A surface that mixes nonpolar side chains, charges of both signs and exposed backbone is hard to cover, because a binder must shield the greasy parts from water without leaving the polar groups unpaired. The site considered here, on 50S ribosomal protein L7 from Thermus, poses this problem to an antibody Fv. All structures and outcomes below are computed from models of the interface, and none is measured.

Target sequence: MAKHVPIRMCVACRKRRPKGELLRILLMPEGFRLDPTGKLPGRGAYVCPDNPECWTEKKLRRFAGARARALSEALVTLLGGTDGQNTHLPAG

Starting Fv: VH: QVQLVQSGAEVKKPGASVKVSCKASGYTFTISSIHWVRQAPGQGLEWMGGIHIRFNYIKYAPRLQDRVTMTRDTSTSTVYMELSSLRSEDTAVYYCANSQLGGFAYWGQGTTVTVSS VL: DVVMTQSPLSLPVTLGQPASISCKSSQSLVSKSGINRLNWFQQRPGQSPRRLIYEGSKRDSGVPDRFSGSGSGTDFTLKISRVEAEDVGVYYCMQTLGLTHTFGQGTRLEIK

A model of the two together, with the target as the first chain:
């Protein structure tokens, strides 16, 4: 029985990894939403959840533009701390 | 109802290791972090580190990072904290806490670890 | 490391009177999105800590409204408008900005 493991690229470091090892960022017209379960509908991007260098504003700027600082803060909060279910990023 | 239940008290000699467990129930274990906090007798609270359950991301307090190890077992909804090379100043109550709802809203009952010769 | 400094460390209070506890951080705890990453905890004698306040000023579920948090940036205050006997214990602030967390030294509240 052949096994298929979807591969995705981290938007920060650009390394390719199995999709299940990455944290999904749901793309929305008004911004980004962190999707730690991976079950929300819509198009997603992905980031390494185990490398703090991938959560820096600098590494996220090419992907997130003006929202890189807010995305960085949301990633640090979700992965390092205090807010395991609050994943919504405010627009702009 | 969210519950964090910890393993029982331990008495250890200097140089040994201790491993404390924290079993979670009443919420989705894998989408949050578990943190460990200790309190020496008559002293304040000291954060030791935290582990994100789904992604196995671990951050230790810098002062302890050479001696502390945190692991998790998702099949039993349990987190472990192991502290090695014990000293008398490691005598403390060790707490686990979850990171949901703005963090540290639910705490375990504490585990007393006594290090004496 | 972010250093959290509480004052006073010992706070004797008459029943029914207000109490105020200060917490100062060595750097700003306000995030770029305007959220103060500061929590307050109460620890009654012989018990686990209990969260009172998160994000600087938001009361946790089940916390009486006589407890309030205020401040922003580096200076934060926990107030108890009328101290009751069950308020005896040690109060801690904790910063949650970034990946490491630090507590203040604690403030022991006692009835005099």
């Amino acid at each position: 029985m052949a096994k298929h493991v979807p591969i995705r690229m981290c938007v920060a470091c650009r390394k390719r990894r199995p999709k299940g090892e990455l944290l999904r960022i749901l793309l929305m017209p008004e911004g980004f939403r962190l999707d730690p379960t991976g079950k929300l509908p819509g198009r997603g991007a992905y980031v390494c959840p185990d490398n703090p260098e991938c959560w820096t504003e600098k590494k996220l700027r090419r992907f997130a533009g003006a929202r890189a600082r807010a995305l960085s803060e949301a990633l640090v909060t979700l992965l390092g701390g205090t807010d395991g279910q609050n994943t919504h990023l405010p627009a702009g | 109802q969210v519950q964090l239940v910890q393993s029982g008290a331990e008495v250890k000699k200097p140089g040994a290791s201790v491993k404390v467990s924290c079993k979670a129930s009443g919420y989705t274990f894998t989408i949050s972090s578990i943190h460990w906090v200790r309190q020496a007798p008559g002293q304040g609270l000291e954060w030791m580190g935290g582990i994100h359950i789904r992604f196995n991301y671990i951050k230790y307090a810098p002062r302890l990072q050479d001696r502390v190890t945190m692991t998790r077992d998702t099949s039993t909804s349990t987190v472990y904290m192991e502290l090695s090379s014990l000293r008398s100043e490691d005598t403390a109550v060790y707490y686990c806490a979850n990171s949901q709802l703005g963090g540290f809203a639910y705490w375990g009952q504490g585990t007393t670890v006594t290090v004496s010769s | 490391d972010v250093v959290m400094t509480q004052s006073p460390l010992s706070l004797p209070v008459t029943l029914g009177q207000p109490a105020s506890i200060s917490c100062k951080s060595s750097q700003s705890l306000v995030s770029k999105s305007g959220i103060n990453r500061l929590n307050w905890f109460q620890q009654r004698p012989g018990q686990s800590p209990r969260r009172l306040i998160y994000e600087g000023s938001k009361r946790d579920s089940g916390v009486p409204d006589r407890f309030s948090g205020s401040g922003s940036g580096t200076d934060f205050t926990l107030k108890i408008s009328r101290v009751e006997a069950e308020d005896v214990g040690v109060y801690y602030c904790m910063q949650t900005l970034g990946l490491t967390h630090t507590f203040g030294q604690g403030t022991r509240l006692e009835i005099k």

Heavy- and light-chain residues carry the prefixes H: and L:, target residues carry none, and numbering is sequential along each chain. Each design derives from and is compared with the reference, the best design so far, initially the starting Fv.

Design 1 combines H:I31H and L:G98D, and it seems from the prediction to bind much less strongly than the reference. H:Ile31 in CDR-H1 only grazes Thr37, Gly84 and Gln85, as L:Gly98 in CDR-L3 does Val76 and Gly80. The variant cannot be placed reliably on the target, and these light contacts do not reveal which substitution is responsible.

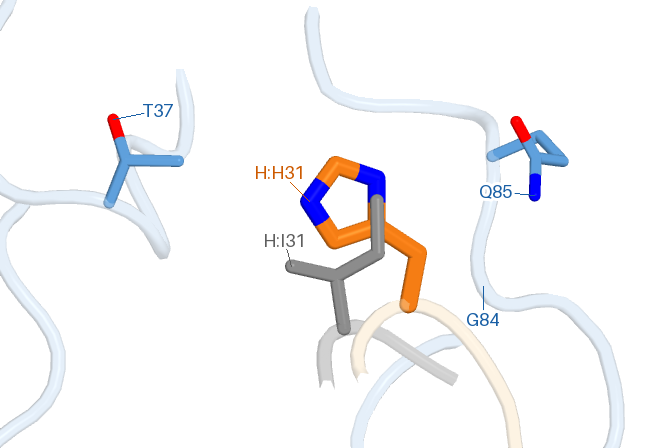
H:I31H near Thr37, Gly84 and Gln85, with the old side chain in gray, the new one in orange and target residues in blue. Dashes in these pictures mark polar contacts in a single prediction; the discussion ignores those that don't recur across predictions.

Once L:R37W is made in design 2, the predicted interaction is severely undermined. L:Arg37 in CDR-L1 hydrogen-bonds to Thr77, and a rigid, bulky indole probably cannot follow the path of that flexible, charged side chain. The position of the tryptophan itself remains uncertain.

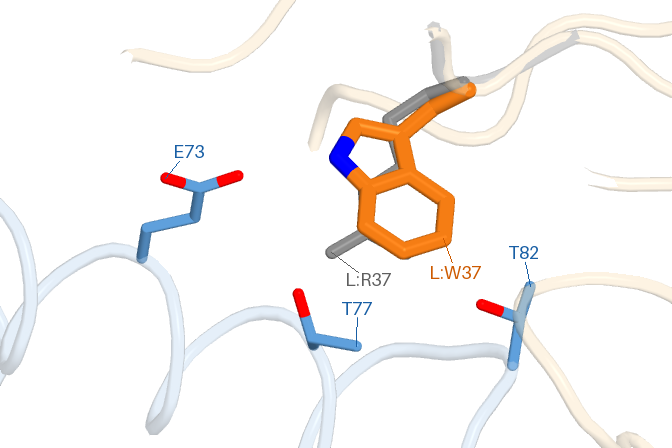
L:R37W laid onto the reference pose, with Glu73, Thr77 and Thr82.

The L:S33K change in design 3 hurts predicted binding. L:Ser33 in CDR-L1 hydrogen-bonds to Glu73 through both its backbone and its hydroxyl. Lysine offers a complementary charge, but its length may spoil this close approach, although no dependable model of the complex emerges to show it.

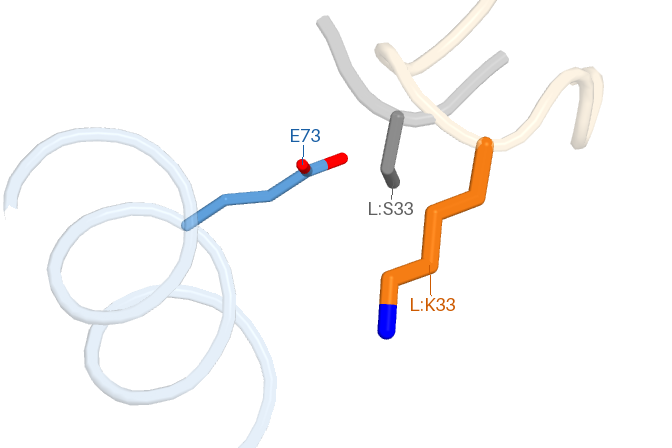
L:S33K beside Glu73.

Design 4, the H:Y57R variant, is predicted to bind far less strongly than the reference. H:Tyr57 in CDR-H2 rests against Asp50, Pro52 and Trp55. Arginine might in principle pair with Asp50, yet the model settles on no clear arrangement, suggesting that an aromatic face against proline and tryptophan matters more than charge.

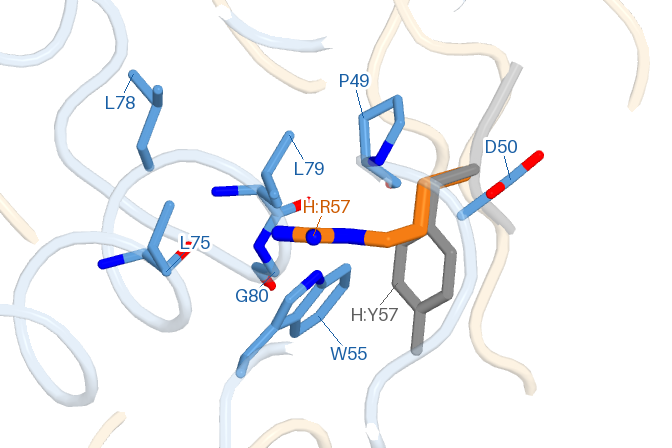
H:Y57R laid onto the reference pose, with Pro49, Asp50, Trp55 and Leu79.

With H:S33D in design 5, the modelled interaction is greatly weakened. H:Ser33 in CDR-H1 lies just within reach of Leu78 and Gly81. The variant has no trustworthy placement, but a carboxylate beside leucine and backbone would plausibly shed water without finding a compensating charge.

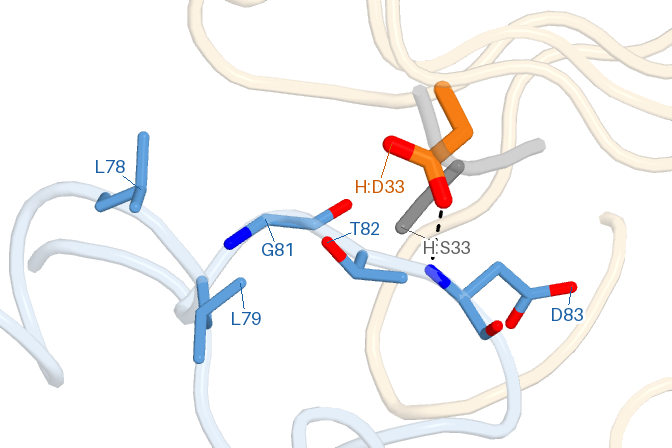
H:S33D with Leu78, Leu79, Gly81, Thr82 and Asp83.

The H:F55D and H:Y57F changes in design 6 sharply reduce predicted binding. H:Phe55 in CDR-H2 covers the nonpolar Leu23, Pro49 and Leu79. Aspartate is a poor chemical match for them, whereas H:Y57F keeps its ring and loses only a hydroxyl. H:F55D is thus the likelier cause, but neither is tested alone and the bound geometry is unresolved.

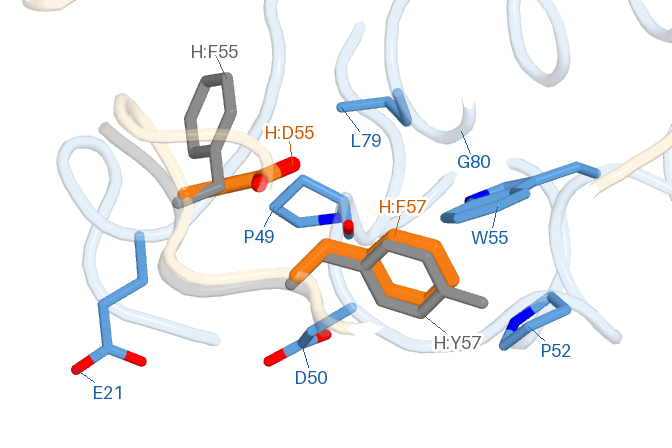
H:F55D and H:Y57F laid onto the reference pose, with Pro49, Asp50, Pro52, Trp55 and Leu79.

Design 7 carries H:I31D and appears in the computation to bind much more strongly, so it becomes the reference. Like isoleucine, the aspartate only brushes Gly84 and Gln85, and it no longer reaches Thr37. Elsewhere, H:His35 settles against Gly81, and H:Arg54 trades its hydrogen bond to the Pro36 backbone for packing against Pro36 and Thr37. The residue's own contacts do not explain the gain, which may arise from these adjustments.

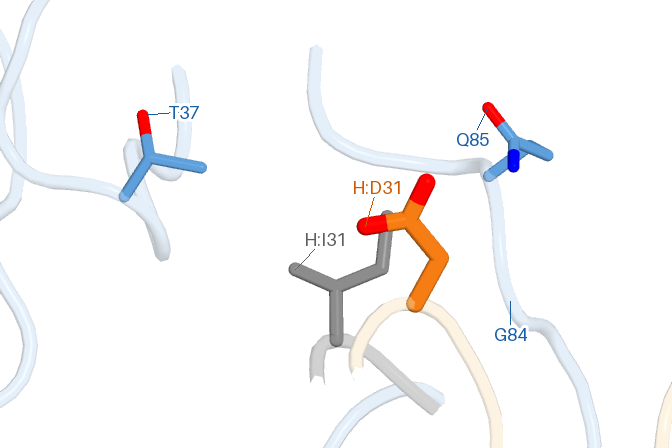
H:I31D with Thr37, Gly84 and Gln85.

Once L:S31R and L:R37K are made in design 8, the predicted interaction is strengthened, and both are carried forward. L:Ser31 touches and hydrogen-bonds to Glu73; the longer arginine stays against it while bonding to its backbone and to Thr77. L:Arg37, which in the reference now forms a salt bridge with Glu73, gives way to a lysine that only skims Thr77 and Thr82. The pose shifts, costing the packing of H:His35 against Gly81 and of H:Tyr57 against Leu79, along with the L:Ser33 backbone bond to Glu73. The new bonds to the helix may outweigh these losses, but neither substitution can be credited alone.

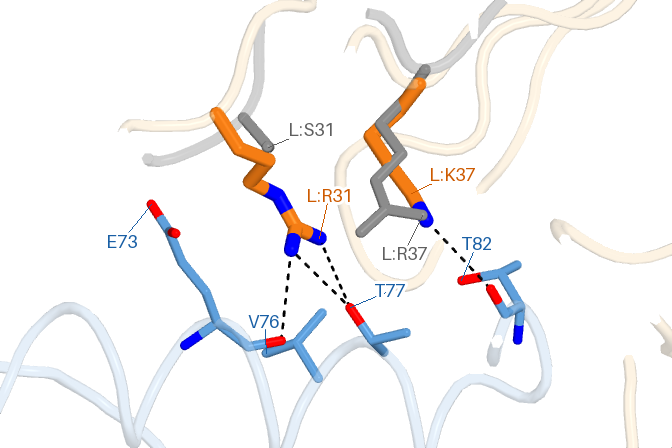
L:S31R and L:R37K with Glu73, Val76, Thr77 and Thr82.

The L:K32S change in design 9 helps predicted binding and joins the reference. L:Lys32 in CDR-L1 lies against Arg69, bringing like charges together. Serine keeps that contact without the charge and adds backbone and side-chain hydrogen bonds to Glu73. Relief of repulsion and better polar pairing probably both contribute.

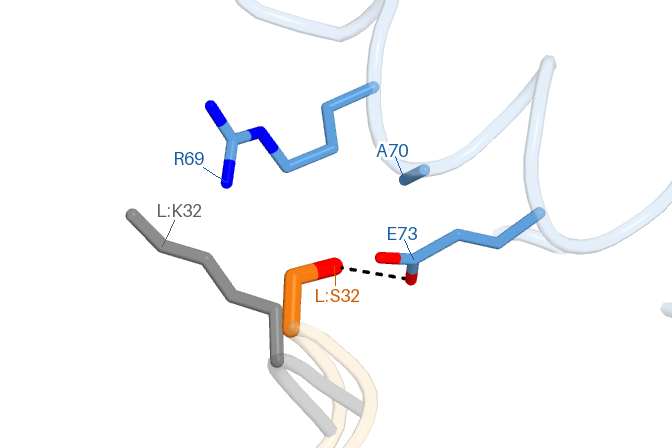
L:K32S with Arg69, Ala70 and Glu73.

Design 10, with H:H52L, is expected to bind much less strongly than the reference. Leucine at this CDR-H2 position meets Leu79 as histidine does, but the pose shifts: H:Phe55 loses Leu79, H:Tyr57 loses Pro52 and H:Ser99 loses its packing against Gly81. The flat, polar imidazole may support the surrounding fit in a way that a branched aliphatic group cannot.

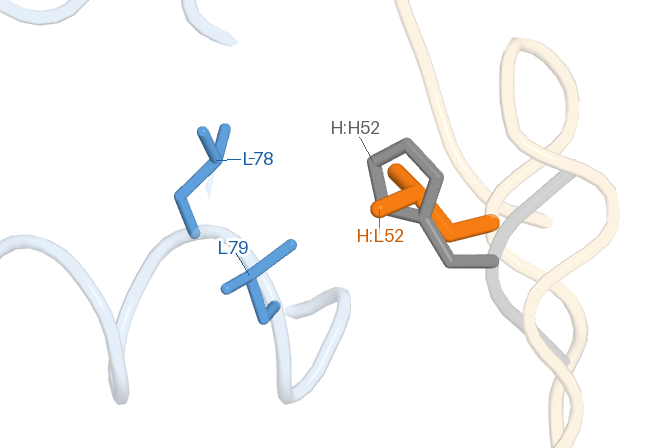
H:H52L beside Leu78 and Leu79.

When H:Y57N and H:G102M are made in design 11, the computed interaction is strongly undermined. Asparagine retains Trp55 and bonds to the backbone of Pro49 and Leu79, but gives up the ring's contact with Asp50 and Pro52. In CDR-H3, H:Gly102 lightly touches Thr82, Asp83 and Gly84, whereas methionine finds no lasting partner. The Fv shifts, so that H:Ser33 and H:His52 gain bonds to the target backbone while H:Arg54 loses Pro36 and H:Phe55 loses Leu23 and Pro36. The added hydrogen bonds apparently do not repay the lost packing.

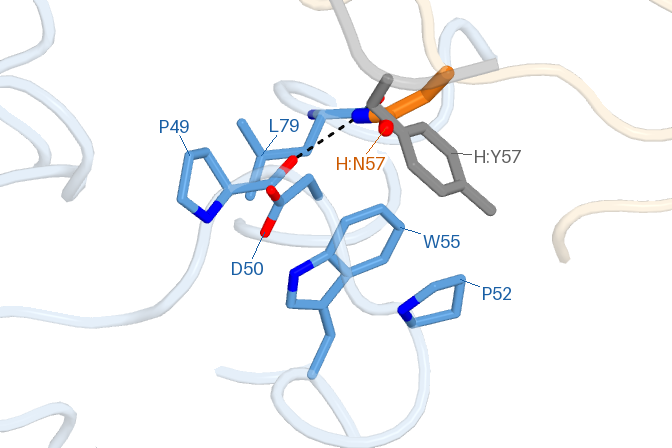
H:Y57N with Pro49, Asp50, Pro52, Trp55 and Leu79.

The H:F55E and L:L97F changes in design 12 hurt predicted binding badly. H:Phe55 now covers Leu23, Pro36, Pro49 and Leu79, while L:Leu97 in CDR-L3 scarcely reaches Val76. No convincing complex is obtained. As in design 6, an acid facing the nonpolar patch is a plausible cause, though the second substitution may share the blame.

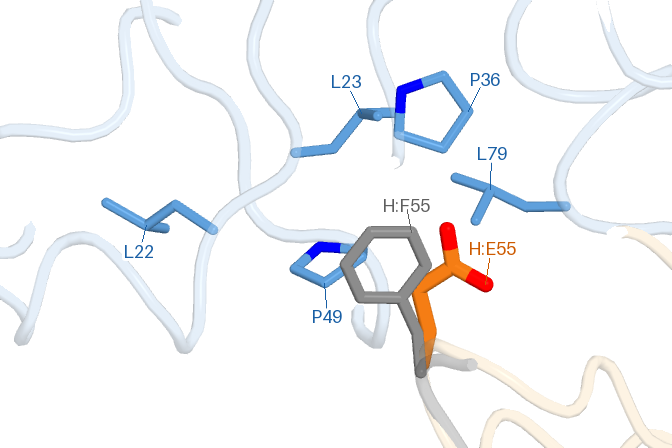
H:F55E laid onto the reference pose, with Leu22, Leu23, Pro36, Pro49 and Leu79.

Design 13 pairs H:S33L with H:F55W and seems in the model to bind far less strongly than the reference. Leucine turns the serine's glancing contact into packing against Leu79 and Gly80, and tryptophan gains Leu22 while losing Pro36. H:Tyr57 reaches Gly80, and H:Gly102 and H:Phe104 engage Thr82, but H:Ser99 no longer rests on Gly81. These mostly added contacts do not account for the loss; crowding by the larger side chains is one possibility.

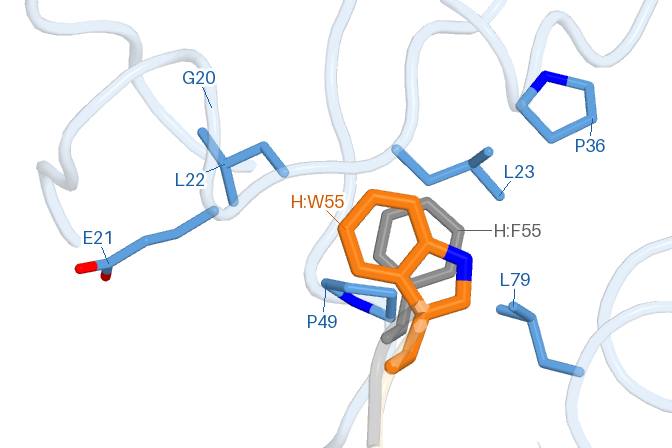
H:F55W with Leu22, Leu23, Pro36, Pro49 and Leu79.

Once H:H52R and L:S33F are made in design 14, the predicted interaction is much weaker. H:His52 leans on Leu79, and L:Ser33 by now has only marginal contact with Glu73. A long cation beside leucine and a phenyl ring beside glutamate both look ill matched, but the structure is uncertain and their effects cannot be separated.

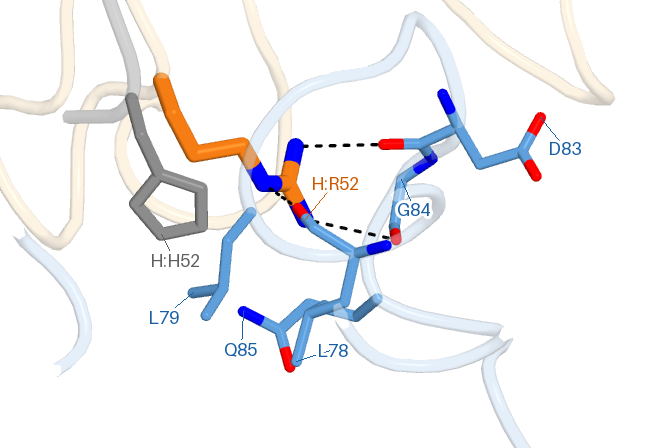
H:H52R with Leu78, Leu79, Asp83, Gly84 and Gln85.

The H:Y57K and L:S32R changes in design 15 greatly impair computed binding. The first removes the ring lying against Asp50, Pro52 and Trp55. The second removes the hydroxyl bonded to Glu73 and returns a positive charge to the vicinity of Arg69. Either could be costly, and the variant yields no reliable geometry to decide between them.

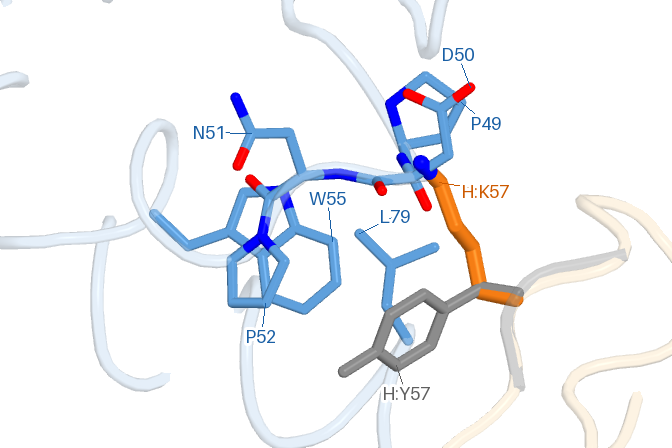
H:Y57K laid onto the reference pose, with Pro49, Asp50, Pro52 and Trp55.

Design 16, carrying H:H52V and H:Y57N, is predicted to bind much less strongly than the reference. Valine keeps the contact with Leu79, while asparagine exchanges the tyrosine's packing for bonds to the backbone of Pro49 and Leu79. H:Ser33 and H:Gly102 gain bonds to the backbone of Gly81 and Thr82, respectively, but packing is lost between H:Ser99 and Gly81 and between L:Leu99 and Val76. As in design 11, extra hydrogen bonds seem a poor exchange for close surface fit.

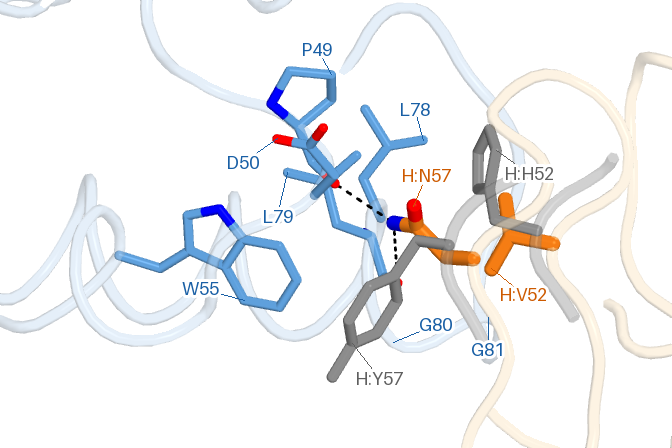
H:H52V and H:Y57N with Pro49, Asp50, Trp55, Leu78 and Leu79.

With L:R31K in design 17, the predicted interaction is preserved at about the level of the reference, which is retained. Lysine lies against Glu73 as arginine does, but lacks its hydrogen bonds to the Glu73 backbone and Thr77. Those bonds may therefore add little, with either long, basic side chain serving here.

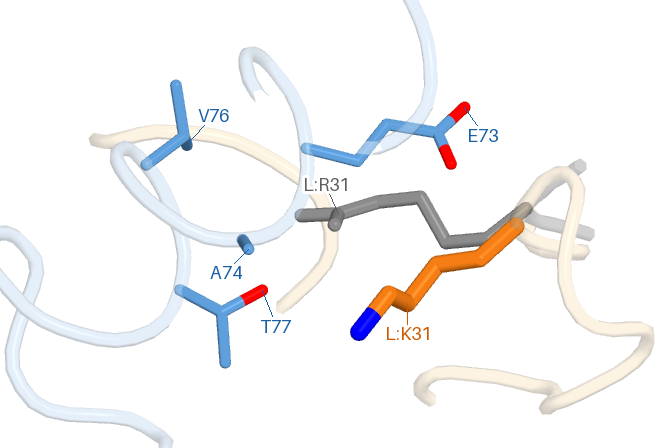
L:R31K with Glu73, Ala74, Val76 and Thr77.

The best design overall is design 9, which carries H:I31D, L:S31R, L:K32S and L:R37K. Its interface is modelled with confidence, and it is predicted to bind far more strongly than the starting Fv.

Final Fv: VH: QVQLVQSGAEVKKPGASVKVSCKASGYTFTDSSIHWVRQAPGQGLEWMGGIHIRFNYIKYAPRLQDRVTMTRDTSTSTVYMELSSLRSEDTAVYYCANSQLGGFAYWGQGTTVTVSS VL: DVVMTQSPLSLPVTLGQPASISCKSSQSLVRSSGINKLNWFQQRPGQSPRRLIYEGSKRDSGVPDRFSGSGSGTDFTLKISRVEAEDVGVYYCMQTLGLTHTFGQGTRLEIK

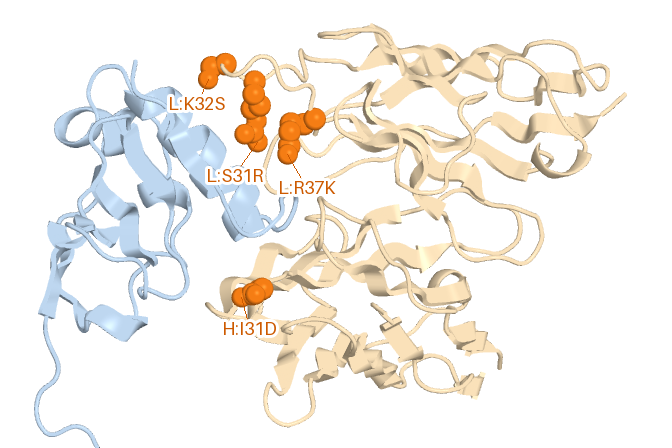
The whole final complex, with the target in pale blue, the binder in pale orange and the side chains that differ from the start as orange spheres.

Against this target, the predictions favor rings in CDR-H2: H:His52 against Leu79, H:Phe55 over Leu23, Pro36, Pro49 and Leu79, and H:Tyr57 against Asp50, Pro52 and Trp55. Single substitutions support this for H:His52 and H:Tyr57, whereas H:Phe55 is varied only in pairs. H:Arg54 and L:Leu99 extend the packed surface, while H:His35, H:Ser99, L:Lys37, L:Thr96 and L:His101 hold the Gly81–Thr82 loop.

Along the helix bearing Arg69, Glu73 and Thr77, the models prefer a small, neutral hydrogen-bonding residue at L:32, together with arginine or lysine at L:31 accompanied by lysine at L:37. At the edge of the heavy-chain contact they strongly favor aspartate over isoleucine at H:31, and they favor keeping serine at H:33 and L:33. They argue against positive charge beside Arg69, acids facing the nonpolar patch, tryptophan at L:37, and giving up the CDR-H2 rings for additional hydrogen bonds.